Client: How does a binder grip a largely helical surface where acidic side chains, which favor water, sit beside oily and aromatic ones? The target is a VWA domain-containing protein from Megasphaera elsdenii.

Target sequence: MMKENNIKIIFDLSGSMNELGRRAVLRTYFAAIHKQYPDIQFWGWNKTVFPVLKVKDIVARDIVSGEALVKFLGQGKNGGVFLLVSDGIWEKGIAEDIFTAARKKILSVQIGAYAKNLMLSEAAGNSKKVWEIEDLSMLLHHLLNGMEVDCD

Starting nanobody: QVQLQESGGGLVQAGGSLRVSCAASGRTVSDYLMAWFRQAPGKEREFLAAMSRRGSTFYGDSVRGRFTISRDYAKNSVDLQLDGLRPEDTAVYYCAASDSLLFGPDDTSYFYWGQGTQVTVSS

Predicted starting complex, target first:
Amino acid sequence: MMKENNIKIIFDLSGSMNELGRRAVLRTYFAAIHKQYPDIQFWGWNKTVFPVLKVKDIVARDIVSGEALVKFLGQGKNGGVFLLVSDGIWEKGIAEDIFTAARKKILSVQIGAYAKNLMLSEAAGNSKKVWEIEDLSMLLHHLLNGMEVDCD
Amino acid sequence: QVQLQESGGGLVQAGGSLRVSCAASGRTVSDYLMAWFRQAPGKEREFLAAMSRRGSTFYGDSVRGRFTISRDYAKNSVDLQLDGLRPEDTAVYYCAASDSLLFGPDDTSYFYWGQGTQVTVSS
């Protein structure tokens, strides 16, 4: 059974996340999940990785730095899990770097109506599973209660 | 307002299979977070499976690997295939729907309910 403080949700806050209402969707889910699970950590990722503590911290700009995220993932504690929420519009190589650094402790969550997100799939490692942002609450419930999260 | 009607229940021998179906009227099933629950006499309602609007599936631990949730757009239904049935699977099976942002395995997360279909598994 996982504790809330062992779960880190990482929002891709690069400039493409301003498009198609993605920022508003992130803010809506942040507000709802933060209220329901106050000890789950939220982080923003663009050129750096930074804490998200309130709705107005959700500001999308710049491009993502794979190096910054890899460094952050490498600081991860034993038994923790990362949920990476992104549109998957990244430069080549970032997905492979994330996969290597995550050591199979990352779940990929897409935002947007894409048929398949190859970058997020590669970042998920062996499972290749890409979840949808609407799945977040049920995923968190499963993680916190020791229920299986499907790794197909 | 969506209305839900379950069907497909009945009597089946242990080890057998059944398919229960949840037909929706008034609205399209893909607009809702859909779930299946069951309740045996004297027991609390038990979460079995859920399907998100985008088609992600989730299962309760007691039925994972035996039950499969699916969606049939032509029939506007959400179905639950029940395989490897055991006498302890005997219950009324309920379909439920939610139009909320968040959903979970608690029955309080769902606002629209069918009347249920009886599944009875004999030894």

Consultant: It must replace lost water with polar partners while covering the oily groups. Initially, the binder's CDR2 loop meets target Glu132, Glu134 and Asp135, while CDR3 lies against target Tyr29, Ala32 and Met138. Numbering is sequential along each chain. Every structure and binding effect here is computed, not measured.

Client: Is the Y59W mutant, in CDR2, predicted to strengthen or weaken binding?

Consultant: Predicted to weaken it, so Tyr59 stays. It only grazes target His142 and Met147, yet tryptophan leaves no reliable pose. Such slight contacts don't explain the loss.

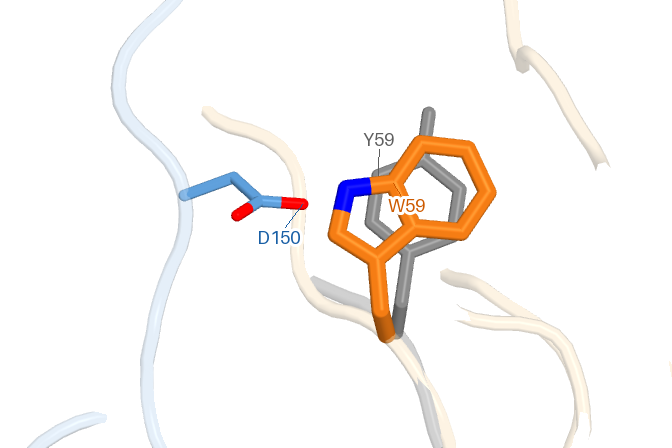
Y59W near target Asp150, with the old side chain gray, the new one orange and target residues blue. These views use one predicted model apiece and draw its polar contacts as dashes; the discussion ignores those that don't recur across predictions.

Client: Does Y59L, with L101Y and L102I in CDR3, improve affinity?

Consultant: No, predicted affinity drops. Both original leucines rest against target Tyr29, with Leu101 also reaching Thr28 and Leu102 reaching Ala32 and Ser137. The mutant's placement is uncertain, and no single mutation can be blamed.

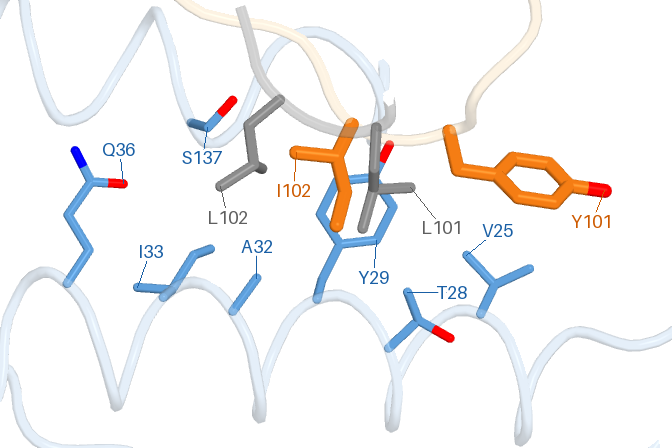
L101Y and L102I beside target Thr28, Tyr29, Ala32 and Ser137.

Client: Where does F58R, in CDR2, stand against the working design?

Consultant: Behind it, as modelled. Phe58 covers target Trp131, Asp135, Met138, Leu139 and His142, whereas arginine gives no dependable pose. This largely nonpolar patch probably suits a ring better than a flexible, charged chain.

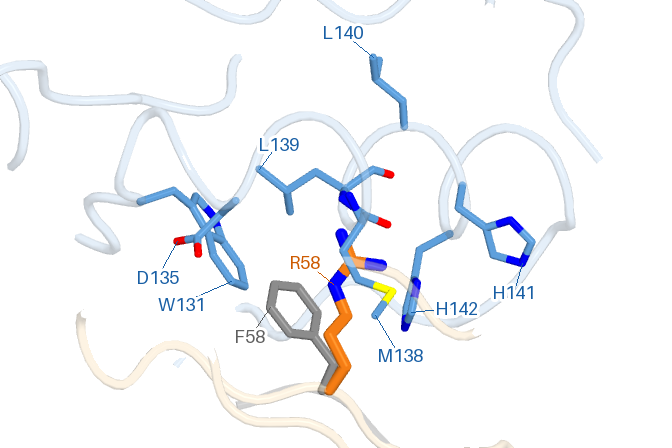
F58R laid onto the earlier pose, among target Trp131, Asp135, Met138, Leu139 and His142.

Client: Is L101E enhancing, neutral or detrimental?

Consultant: Enhancing, in the prediction, and it enters the working design. Glutamate lies against target Thr28 and Tyr29, as leucine did. Binder Arg53 settles against target Glu134, while Leu102 leaves target Tyr29. These shifts don't clearly explain the gain.

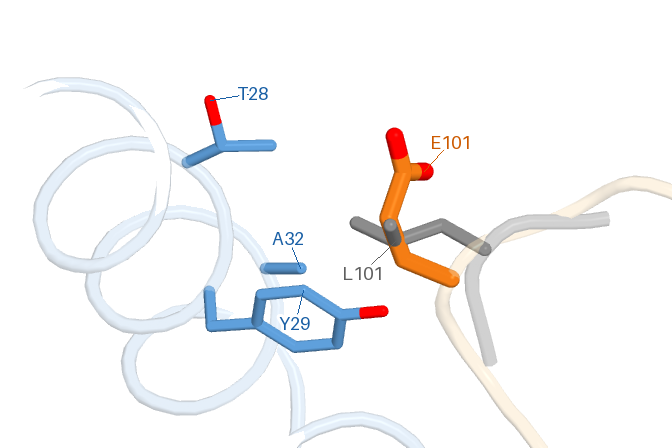
L101E with target Thr28, Tyr29 and Ala32.

Client: Would L102F make binding worse or better?

Consultant: Much worse, by prediction. Leu102 now nestles against target Ala32 and Gln36, and phenylalanine leaves the pose unresolved. A rigid ring may fit that helix face poorly.

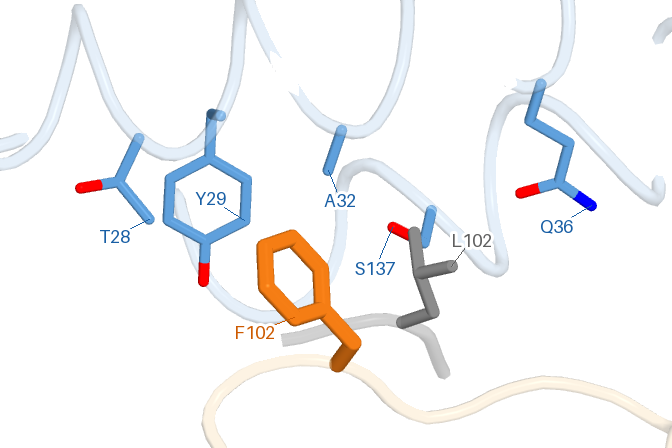
L102F near target Ala32, Gln36 and Ser137.

Client: Should R53L and Y59I in CDR2, with F103G in CDR3, strengthen or weaken binding?

Consultant: They are predicted to weaken it greatly, with no trustworthy pose. Arg53 forms a salt bridge with target Glu134, and Phe103 covers target Met138 while its backbone hydrogen-bonds to Ser137 and Met138. Removing charge and ring could hurt, but Y59I shares the suspicion.

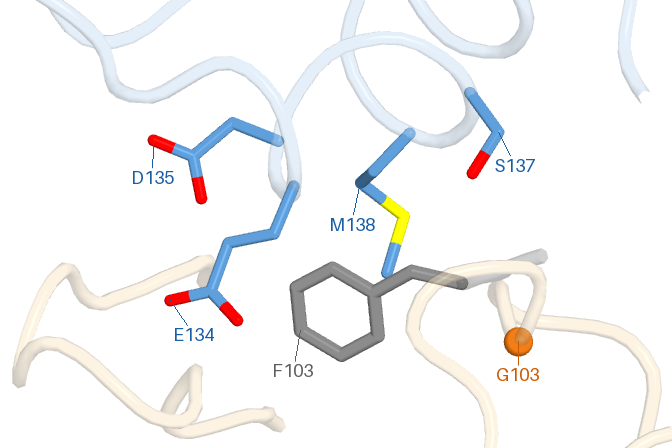
F103G laid onto the earlier pose, beside target Glu134, Asp135, Ser137 and Met138.

Client: Does S56Y, in CDR2, improve affinity?

Consultant: No, computed affinity falls sharply. Ser56 touches target Trp131 and hydrogen-bonds to Asp135. Tyrosine yields no credible pose, probably because its hydroxyl sits on a much larger frame.

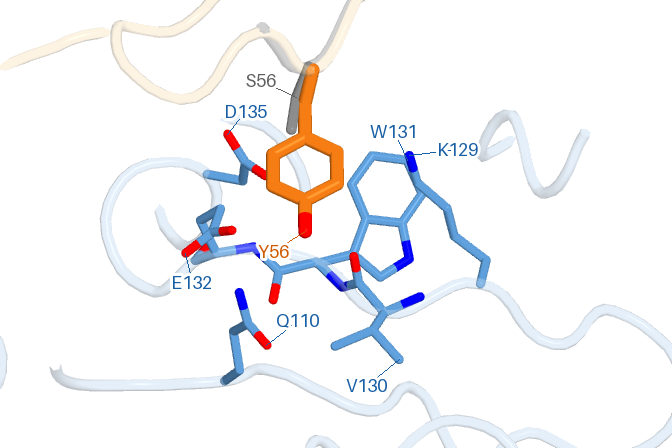
S56Y laid onto the earlier pose, near target Trp131, Glu132 and Asp135.

Client: Where does R54K, also in CDR2, stand?

Consultant: About level with the working design in predicted binding, so Arg54 stays. Lysine keeps the salt bridge to target Glu132 and the backbone hydrogen bond to Glu134, though it no longer nestles against Glu134. Either positive side chain seems to serve.

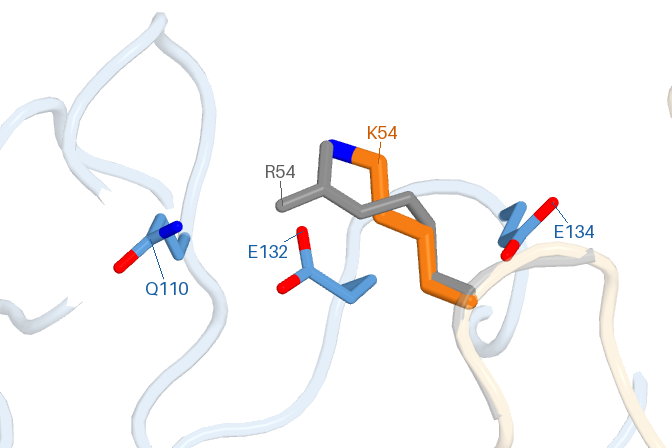
R54K with target Glu132 and Glu134.

Client: How would you classify S52T in CDR2, with L102F and P105I in CDR3?

Consultant: Strongly detrimental, as computed, with no settled pose. Ser52 hydrogen-bonds to target Glu134 and Asp135, and Pro105 rests on target Met138 and His141. L102F fares badly alone, so this says little about the other mutations.

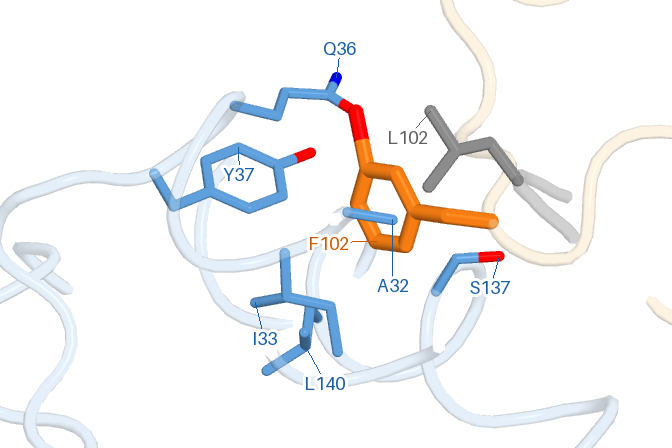
L102F beside target Ala32, Ile33, Gln36 and Tyr37.

Client: Would Y110L, in CDR3, be worse or better?

Consultant: Far worse, in the model, and the pose becomes unreliable. Tyr110 merely brushes target Met138, which hardly explains this. Its ring might support the binder's own loop.

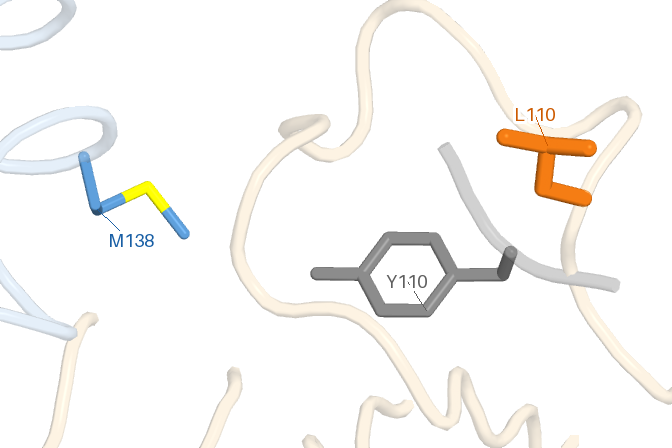
Y110L laid onto the earlier pose, near target Met138.

Client: Are D99S, E101I and F111D, all in CDR3, expected to strengthen or weaken binding?

Consultant: Expected to weaken it greatly, leaving no convincing pose. Glu101 meets target Thr28 and Tyr29, but Asp99 and Phe111 have no steady target contact. Changing them might disturb the loop's shape, though nothing isolates the cause.

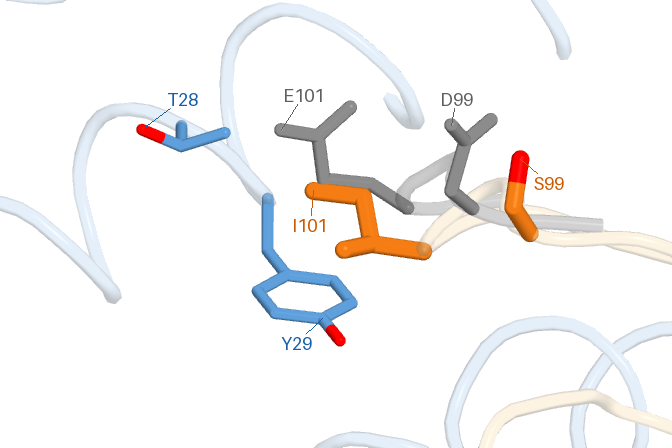
E101I and D99S with target Thr28 and Tyr29.

Client: Do R54S, F58W and E101I together improve affinity?

Consultant: Yes, predicted affinity improves, and all three join the working design. Trp58 covers the same patch as phenylalanine and adds a hydrogen bond to target Asp135, plausibly through its ring NH, while Ser52 loses its bond there. Ser54 trades the salt bridge with target Glu132 for another hydrogen bond to Glu134. Ile101 keeps touching target Thr28 and Tyr29. The credit belongs to the set.

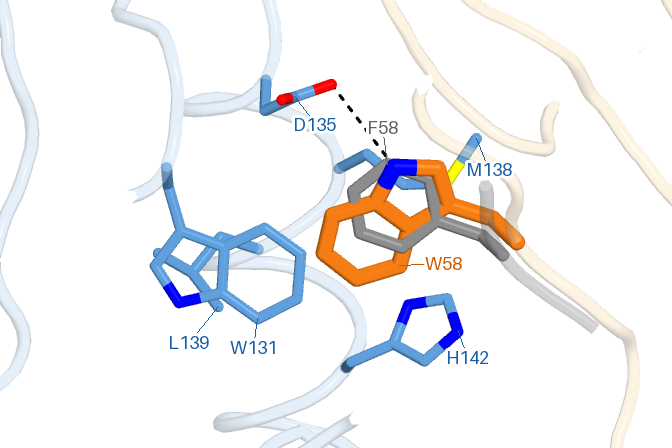
F58W among target Trp131, Asp135, Met138, Leu139 and His142.

Client: Where does L102F stand on this background?

Consultant: Behind the working design, by prediction, so leucine stays. Phenylalanine touches target Ala32 just as leucine does, while binder Arg53 and framework Arg64 regain contact with target Glu134 and Glu148, respectively. The contacts don't explain the drop, but the ring again looks unwelcome.

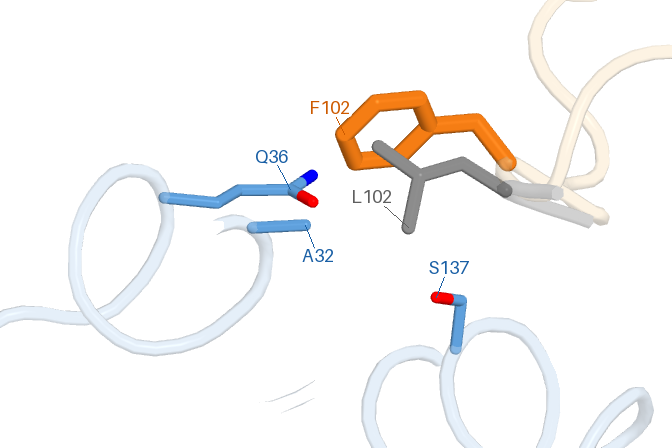
L102F near target Ala32, Gln36 and Ser137.

Client: Is L33I in CDR1, with S52A and W58G, enhancing, neutral or detrimental?

Consultant: Severely detrimental, as modelled, with no reliable placement. Ser52 rests against target Glu134, which Leu33 only skims. Stripping the broad Trp58 ring from the patch around target Met138 is the likeliest cause, though it isn't isolated.

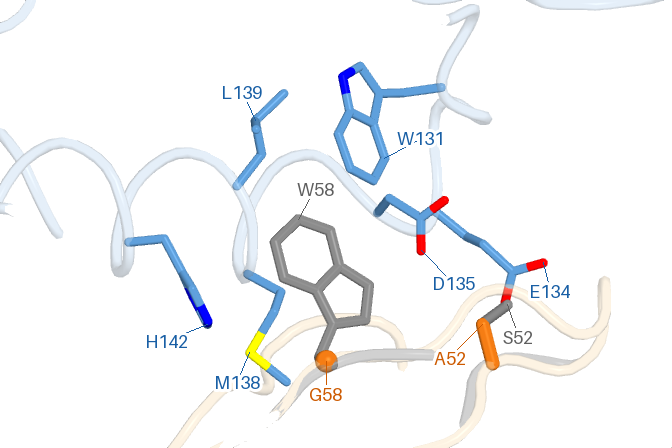
W58G and S52A laid onto the earlier pose, near target Trp131, Glu134, Asp135 and Met138.

Client: Would S52T alone be worse or better?

Consultant: Better, by prediction, and the working design keeps it. Threonine lies against target Glu134 as serine did, and its extra methyl may snug the fit. Binder Arg53 also settles against Glu134, and Leu102 reaches target Tyr29 and Ile33, although Phe103 loses its backbone hydrogen bond with target Met138.

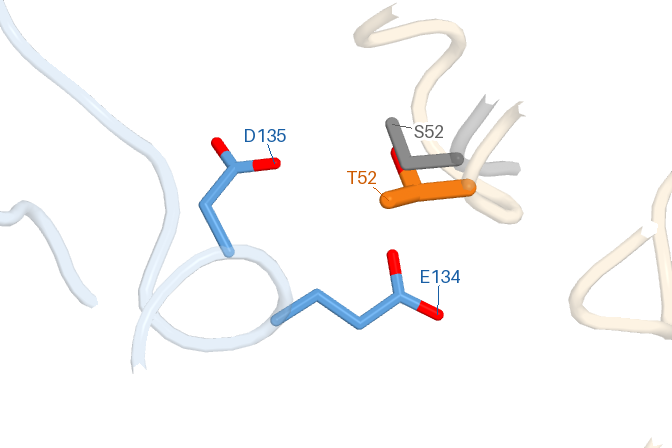
S52T beside target Glu134 and Asp135.

Client: Are L33V, R53G and F103W predicted to strengthen or weaken binding?

Consultant: Predicted to strengthen it, and all are kept. Trp103 retains phenylalanine's contact with target Met138 and backbone bond to Ser137, leaves Asp135, and adds a hydrogen bond to the backbone of target Glu134. Val33 loses leucine's contact with Glu134, and Gly53 gives up the salt bridge. The new bond may compensate, but the mutations aren't separated.

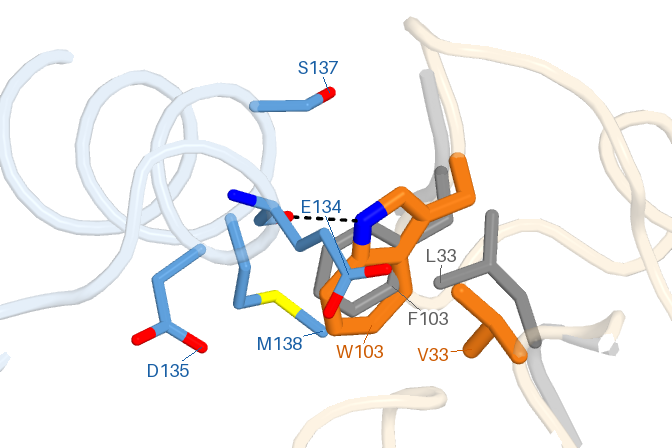
F103W and L33V with target Glu134, Asp135, Ser137 and Met138.

Client: Which design is best overall?

Consultant: That last mutant, with a confidently modelled interface and predicted binding far above the start. It carries L33V, S52T, R53G, R54S, F58W, L101I and F103W.

Final sequence: QVQLQESGGGLVQAGGSLRVSCAASGRTVSDYVMAWFRQAPGKEREFLAAMTGSGSTWYGDSVRGRFTISRDYAKNSVDLQLDGLRPEDTAVYYCAASDSILWGPDDTSYFYWGQGTQVTVSS

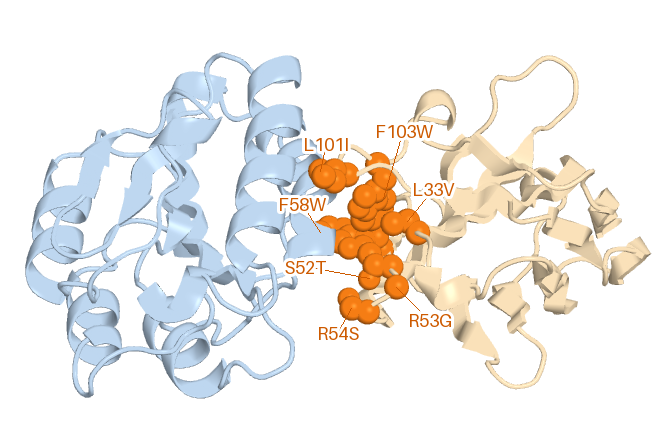
The final complex, target pale blue and binder pale orange, with side chains that differ from the start as orange spheres.

Client: So what does this target want?

Consultant: The predictions favor aromatic rings at binder positions 58 and 103 around target Met138, flanked by framework Phe47 and Pro105. Tryptophan, present at both in the best design, combines coverage with hydrogen bonding. Small hydroxyl-bearing residues, binder Thr52, Ser54 and Ser56, suit target Glu134 and Asp135, and salt bridges from positions 53 and 54 appear dispensable in that setting.

Against the helix bearing target Tyr29 and Ala32, they favor leucine at binder position 102, while 101 accommodates glutamate or isoleucine. They disfavor arginine at 58, tyrosine at 56 and phenylalanine at 102, and suggest keeping binder Tyr59 and Tyr110 even though both make little contact with the target.